Mutating a nanobody against a Lachnospiraceae phage protein

The target is a phage protein from Lachnospiraceae, or possibly one domain of it: MSELEMNGSIVQLNFGMGFLRRINREVSIPVDGAPGLKEDVGLRYAVGGLLEGDVNTLVNVLYTANTNCEQRVTKDFIDKFIEDETTDIDKVFEDVLGFLKNSNATKKGTISAIENVEKANKLREAKLKAQMEAMA

The binder starts as this nanobody: QVQLVESGGGLVRTGGSLRLSCAASGSDPFILSAKWYRQAPGLQREWIATIKSSGNVDYASSVEGRFTGSRENEETVYLYLNNLEPEDTAVYYCEVLLLLSLTYYWGQGTQVTVSS

Computed backbone of the complex, before any changes:
């Protein structure tokens, strides 16, 4: 059980198996070479969105993690938290990624997605640098 | 095997409009996020828009208010070019981060030419 202060209240967040199943079902894609079979990839999708600073993804992750908690908040409550200019939004993204990396239900999928994106970014940056040097 | 195809370029007059499309196909056709770039002759490639996973779009200041990015579905994104000026003449490229591989791919580009 993780928590985050929002709008002066402590909001509880559960990144357990209930969260994992709910977030994964939000995005299902066909399995290549197996017509009719789908793969639930919503955690990968959510981690990718968080890494690119997508606030709609952030709101959805917070709301989904709160759904199994006793004291539930609305999306409007979370929207107000995000819209508040005193909120350190970069810190909120970091905290949520941290919660995902530390939960047994989500840590392996989260770490794998982060590592893959970081590797892709390094390869992309190296390619761009080489192209810039060739032009100079 | 992944294919990424940009289309929708062409010749238009100043003030005209075009819709560019970027479509992924093959073994990993689901776009997590897409970036639009353009490259005019003799210039560096310029970032112009990022279409994020939720459909939110960030724009470069040079095109904000004139260009609109959107997500059609998981495999296709668009860039609407409005109020085009001769300075917008360039090859437009789509770079995507694909969901399954978490790998970046580039298309071959589509030419946009704006005449006075």
């Amino acid at each position: 059980m993780s928590e985050l202060e929002m709008n002066g209240s402590i909001v509880q967040l559960n990144f357990g198996m209930g969260f994992l199943r709910r977030i994964n079902r939000e995005v299902s894609i066909p399995v290549d070479g197996a017509p009719g079979l789908k793969e639930d990839v919503g955690l990968r999708y959510a981690v990718g969105g968080l890494l690119e600073g997508d606030v709609n993804t952030l709101v959805n992750v917070l709301y989904t993690a709160n759904t199994n908690c006793e004291q539930r908040v609305t999306k409007d409550f979370i929207d107000k938290f995000i819209e508040d200019e005193t909120t350190d939004i970069d810190k909120v993204f970091e905290d949520v990624l941290g919660f995902l990396k530390n939960s047994n239900a989500t840590k392996k999928g989260t770490i794998s997605a982060i590592e893959n994106v970081e590797k892709a970014n390094k390869l992309r940056e190296a390619k761009l640098k080489a192209q810039m040097e060739a032009m100079a | 095997q992944v294919q990424l195809v940009e289309s929708g370029g062409g010749l238009v007059r100043t003030g005209g409009s075009l819709r560019l499309s970027c479509a992924a196909s093959g073994s990993d056709p689901f776009i997590l996020s897409a970036k639009w770039y353009r490259q005019a002759p003799g210039l560096q490639r310029e970032w112009i828009a990022t279409i994020k996973s939720s459909g939110n779009v960030d724009y470069a200041s040079s095109v904000e208010g004139r260009f609109t990015g959107s997500r059609e579905n998981e495999e296709t994104v668009y860039l609407y070019l409005n109020n085009l000026e001769p300075e917008d003449t360039a090859v437009y490229y789509c770079e995507v981060l694909l969901l399954l591989s978490l790998t970046y791919y580039w298309g071959q580009g589509t030419q946009v030419t704006v005449s006075s």

The site spans several target helices and a neighboring stretch of strand and loop. The binder's CDR1 rests on target Ile29, Pro30, Tyr45 and Gly48, while CDR2 faces a polar patch of target Glu52, Asp54 and Asn56. CDR3 reaches from target Ile29, past Arg44, to the helix carrying Ala120 and Arg124. Numbering is sequential along each chain and follows no antibody scheme. Every structure and every effect on binding here is computed, not measured.

Binding after S54E, in CDR2, is predicted to be worse than that of the starting design. Binder Ser54 hydrogen-bonds to target Asp54 through both backbone and side chain, and lies against target Asn56. The mutant cannot be placed reliably, so its contacts are unknown, but a longer, negative side chain probably fits poorly beside an aspartate.

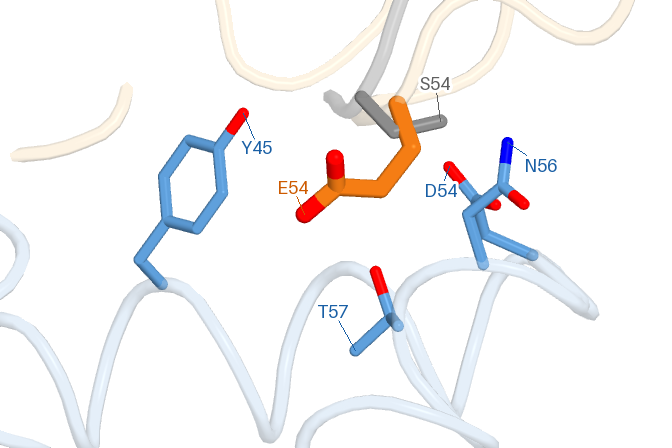
S54E is shown with the old side chain in gray, the new one in orange, and target Tyr45, Asp54, Asn56 and Thr57 in blue. These views use one predicted model apiece and draw its polar contacts as dashes; a bond that most other predictions lack is treated as absent in the text.

The CDR3 mutation L100F leaves predicted binding about as it is. Binder Leu100 touches target Ile29. Phenylalanine also reaches target Glu39 and Val41 and makes a backbone hydrogen bond to Arg44, but CDR2 loses contacts with target Glu52. The gains and losses may cancel, and the mutation is not kept.

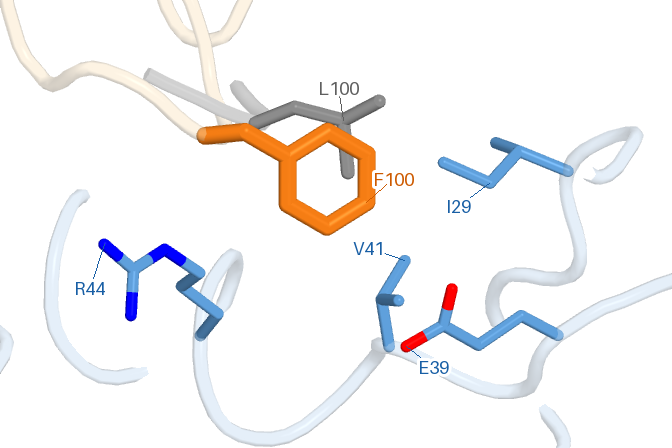
L100F is shown with target Ile29, Glu39, Val41 and Arg44.

With Y104R, also in CDR3, the binder is expected to hold the target far less avidly. Binder Tyr104 lies across target Ala120, Asn121 and Arg124 and hydrogen-bonds to Asn121. No dependable pose emerges for the mutant, though repulsion between the new arginine and target Arg124 is a plausible cause.

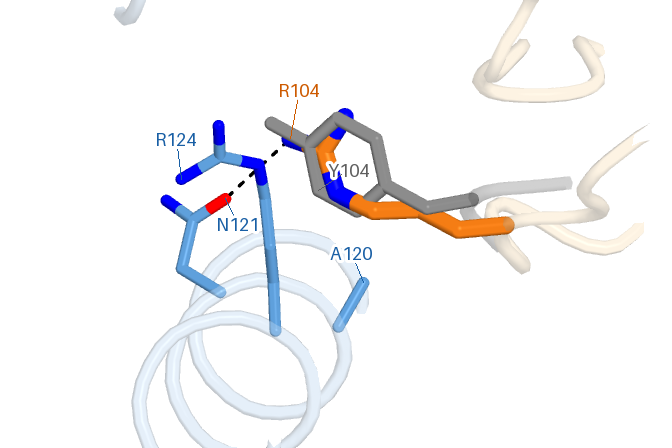
Y104R is shown with target Ala120, Asn121 and Arg124.

The thing to know about L32F in CDR1, paired with K52R in CDR2, is that the combination weakens the modelled interaction. Binder Leu32 sits against target Tyr45 and Gly48, and binder Lys52 against target Glu52 and Asp54. Both replacements are bulkier and may crowd the site, but the mutant's placement is uncertain and neither can be blamed alone.

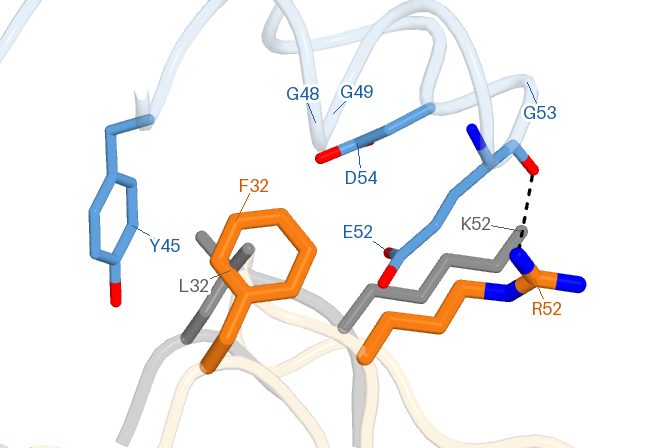
L32F and K52R are shown with target Tyr45, Gly48, Glu52 and Asp54.

Predicted binding after S54N is far worse than that of the starting design, which remains the best design so far. With no trustworthy pose, we cannot tell whether the serine's hydrogen bonds to target Asp54 have any replacement. Asparagine is neutral, so charge cannot explain both this result and S54E. The position more likely needs a small side chain.

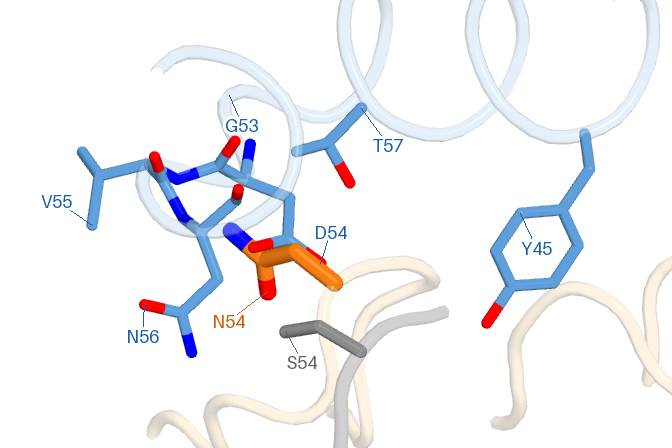
The S54N mutant is laid onto the earlier design's pose, beside target Tyr45, Asp54, Asn56 and Thr57.

The double mutation S53A and L100R, in CDR2 and CDR3, greatly strengthens predicted binding. Binder Ala53 gives up the serine's side-chain hydrogen bonds to target Glu52 and Asp54, but stays against Tyr45 and makes backbone hydrogen bonds to Tyr45 and Asp54. Binder Arg100 keeps the leucine's contact with target Ile29, adding a hydrogen bond to the Pro30 backbone and a salt bridge to Glu39. Elsewhere, binder Phe30 meets target Tyr45 and binder Lys52 meets target Gly53.

Arginine seems well suited here, with a hydrocarbon stem for the isoleucine and a charged tip for the glutamate, although the credit cannot be divided between the mutations. Both are carried forward.

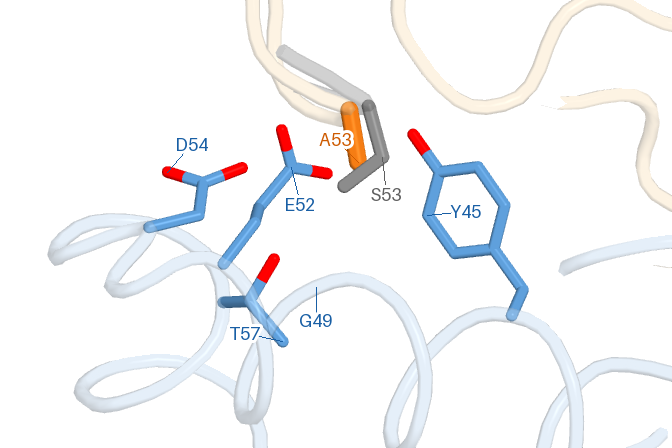
S53A is shown with target Tyr45, Gly49, Glu52, Asp54 and Thr57.

With D28G in CDR1, the binder is predicted to grip the target more avidly. Binder Asp28 has no stable target contact, and glycine only grazes target Pro30, while binder Leu99 gains a backbone hydrogen bond to target Arg44. The local contacts explain little; removing a charge or freeing the backbone may help the loop settle. D28G joins the best design so far.

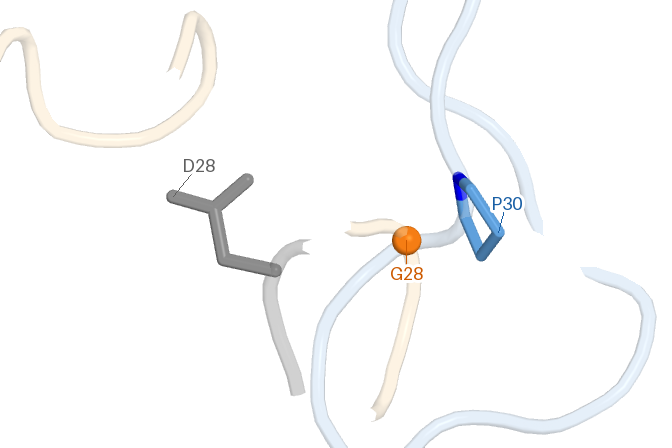
D28G is shown near target Pro30, with the earlier binder laid onto the mutant's pose.

The thing to know about K52S with A53H is that this CDR2 pair sharply weakens the computed interaction. Binder Lys52 lies along target Glu52 and Asp54 and hydrogen-bonds to the Gly53 backbone, whereas serine scarcely reaches Asp54. Histidine spreads beyond the alanine's footprint onto target Gly48 and Gly49, yet binder Ser54 and Leu99 lose backbone hydrogen bonds. Either the missing lysine or a wedged-in ring could be responsible, and both mutations are dropped.

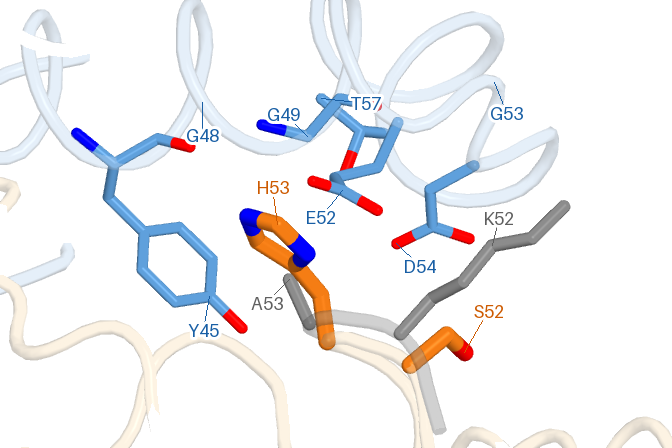
K52S and A53H are shown with target Tyr45, Gly48, Gly49, Glu52, Gly53 and Asp54.

Modelled binding after Y104L is far better than that of the best design so far. Leucine keeps the tyrosine's contacts with target Ala120 and Arg124 and lets go of Asn121. Binder Trp106 now meets target Lys127, and binder Ala53 picks up a backbone hydrogen bond to target Asp54. Meanwhile, target Arg124 loses its hydrogen bond to binder Tyr37 and comes close to the like charge of binder Lys35. A compact nonpolar side chain may seat this helix well enough to outweigh those costs. Y104L is kept.

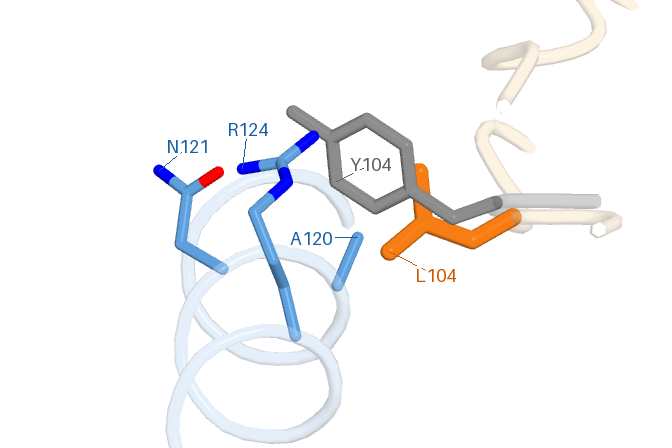
Y104L is shown with target Ala120, Asn121 and Arg124.

The isomer swap L104I leaves predicted binding essentially unchanged. Isoleucine covers target Ala120 and Arg124 as leucine does, and also touches target Leu123. Either branching pattern seems acceptable, and the binder keeps Leu104.

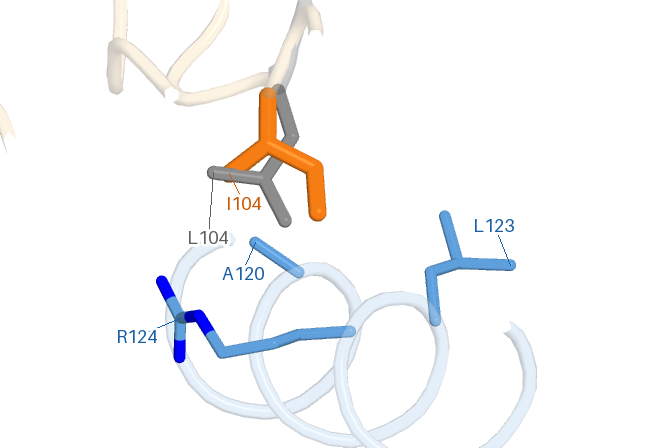
L104I is shown with target Ala120, Leu123 and Arg124.

With L104Q, the binder is expected to bind far less avidly. Glutamine stays on target Ala120 and hydrogen-bonds to Asn121, but loses the leucine's contact with Arg124. Binder Arg100 also loses its salt bridge, and binder Ala53 a backbone hydrogen bond. Tyrosine and glutamine both bond to target Asn121 and both trail leucine, which suggests that nonpolar fit matters more than that bond.

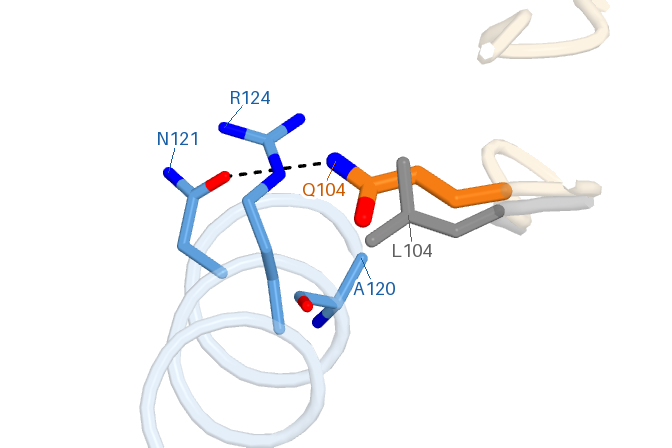
L104Q is shown with target Ala120, Asn121 and Arg124.

The CDR3 mutation L102S greatly weakens predicted binding. Binder Leu102 nestles among target Arg44, Ala113, Asn116 and Val117, bridging two helices, whereas serine touches only Asn116 and Lys119. A small polar group probably leaves that space unfilled, and the leucine stays.

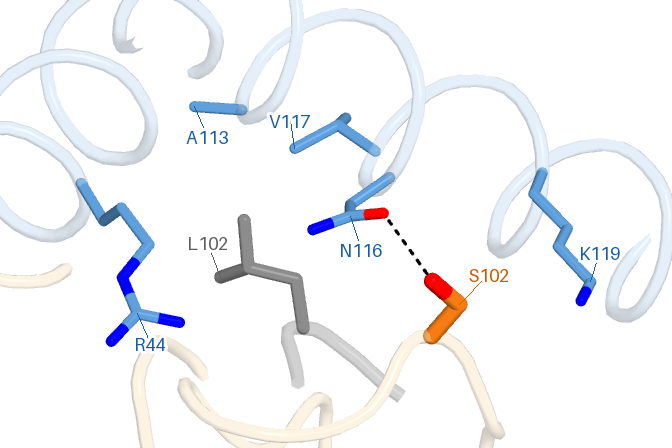
L102S is shown with target Arg44, Ala113, Asn116, Val117 and Lys119.

Computed binding after N56L in CDR2 and E95D in CDR3 is on par with that of the best design so far. Binder position 56 trades a hydrogen bond to target Asn56 for simple packing against it. Binder Asp95 retains the salt bridge to target Arg124 without the glutamate's additional packing. Each position keeps its partner, which may explain the tolerance. Neither mutation is adopted.

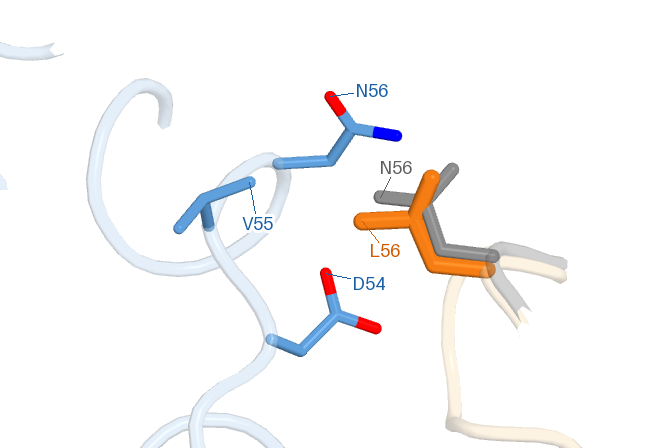
N56L is shown with target Asp54, Val55 and Asn56.

The CDR1 mutation K35R leaves modelled binding about where it is. Like lysine, arginine rests against target Arg124, so two positive charges remain close. Binder Trp106 gains a contact with target Leu128, while binder Ala53 loses its backbone hydrogen bond to target Glu52. The mutant is set aside.

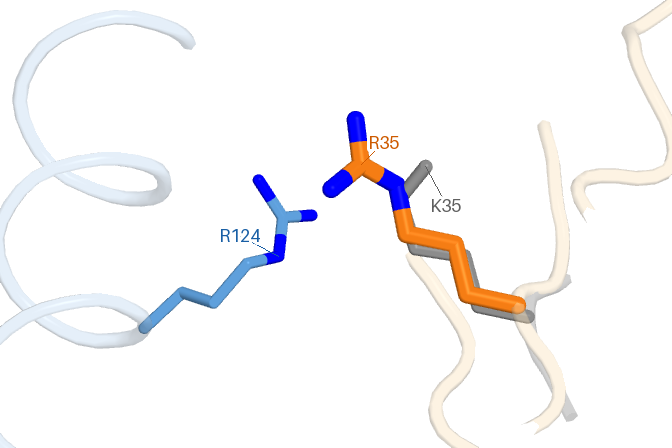
K35R is shown with target Arg124.

With K35Y, the binder is predicted to bind much as before. Tyrosine removes the lysine's charge but only brushes target Glu52 and Arg124, and binder Tyr37 regains its hydrogen bond to that arginine. Perhaps the repulsion costs little, or lost packing offsets the relief. The binder keeps Lys35.

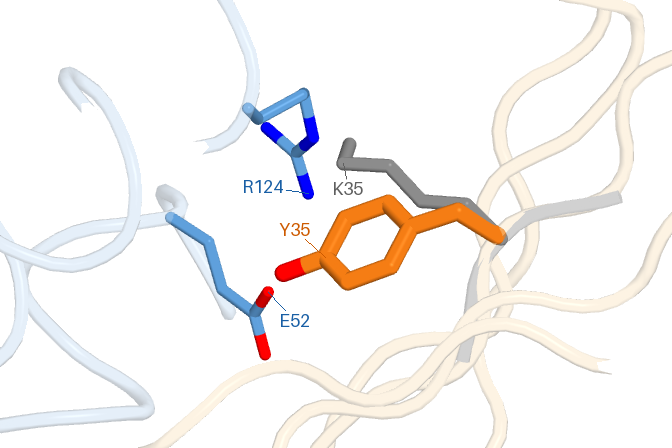
K35Y is shown with target Glu52 and Arg124.

The thing to know about K52R with R100L is that the pair severely weakens the predicted interaction. Binder Arg52 stays against target Asp54 but bonds to the backbone of Glu52 instead of Gly53. Binder Leu100 keeps target Ile29 and the backbone bond to Arg44, but loses Asp32, the Pro30 hydrogen bond and the Glu39 salt bridge. Binder Ala53 and Leu99 also lose backbone bonds, though binder Ser27 gains a hydrogen bond to target Asp32. This fits a role for binder Arg100, but K52R also appears in an earlier unfavorable pair, so the cause stays open. Neither mutation is kept.

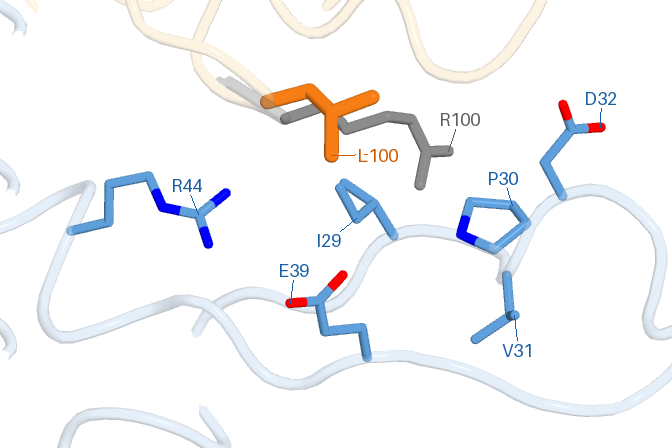
R100L is shown with target Ile29, Pro30, Asp32, Glu39 and Arg44.

Binding after L99Q, in CDR3, is predicted to be far worse than that of the best design so far. Binder Leu99 tucks against target Val41, Arg44 and Tyr45, with a backbone hydrogen bond to Arg44. The mutant has no reliable bound arrangement, possibly because a polar amide is costly to bury against these largely nonpolar surfaces. The leucine is retained.

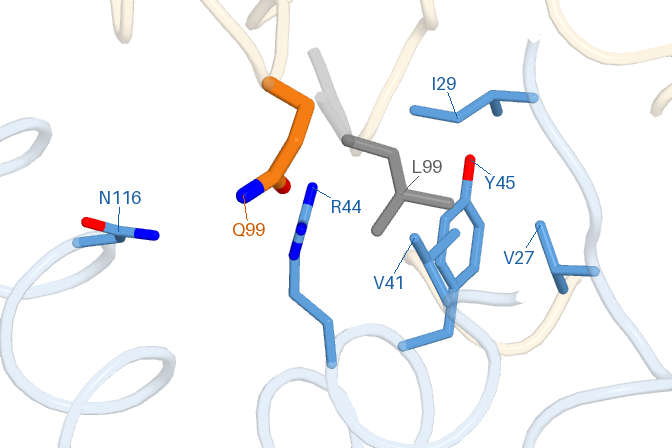
L99Q is shown with target Val27, Ile29, Val41, Arg44, Tyr45 and Asn116.

The best design overall carries D28G, S53A, L100R and Y104L. Its interface is modelled with confidence, and its predicted binding is far better than at the start.

Its sequence is: QVQLVESGGGLVRTGGSLRLSCAASGSGPFILSAKWYRQAPGLQREWIATIKASGNVDYASSVEGRFTGSRENEETVYLYLNNLEPEDTAVYYCEVLLLRSLTLYWGQGTQVTVSS

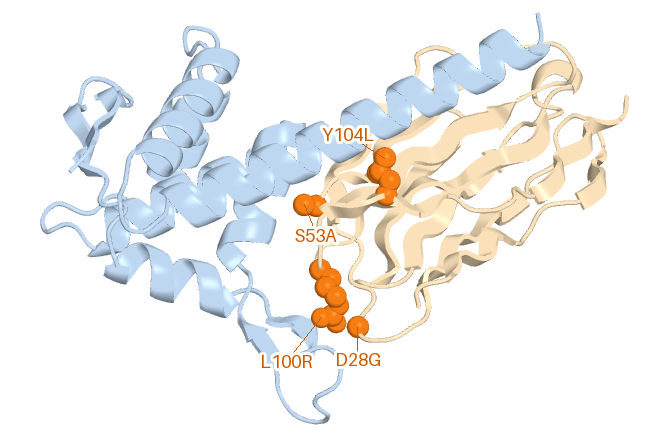
The final complex is shown with the target in pale blue, the binder in pale orange, and side chains that differ from the start as orange spheres.

Against this target, the predictions favor an aliphatic core in CDR3. Binder Leu99 covers target Val41, Arg44 and Tyr45, binder Leu102 sits between helices, and leucine or isoleucine at binder position 104 rests on target Ala120 and Arg124. Charged partners flank this core: binder Arg100 pairs with target Glu39, and an acidic residue at binder position 95 pairs with target Arg124.

In the binder's other loops, they favor Gly28, Lys52 along the target's acidic patch, and small residues at positions 53 and 54, where backbone hydrogen bonds hold the chains close. The evidence for binder Lys52, Ala53 and Arg100 comes only from paired mutations. Binder positions 35 and 56 appear more forgiving.

The predictions argue against polar replacements for the binder's leucines at 99, 102 and 104, against arginine at 104, and against enlarging Ser54. Less certainly, they also discourage added bulk at binder positions 32, 52 and 53.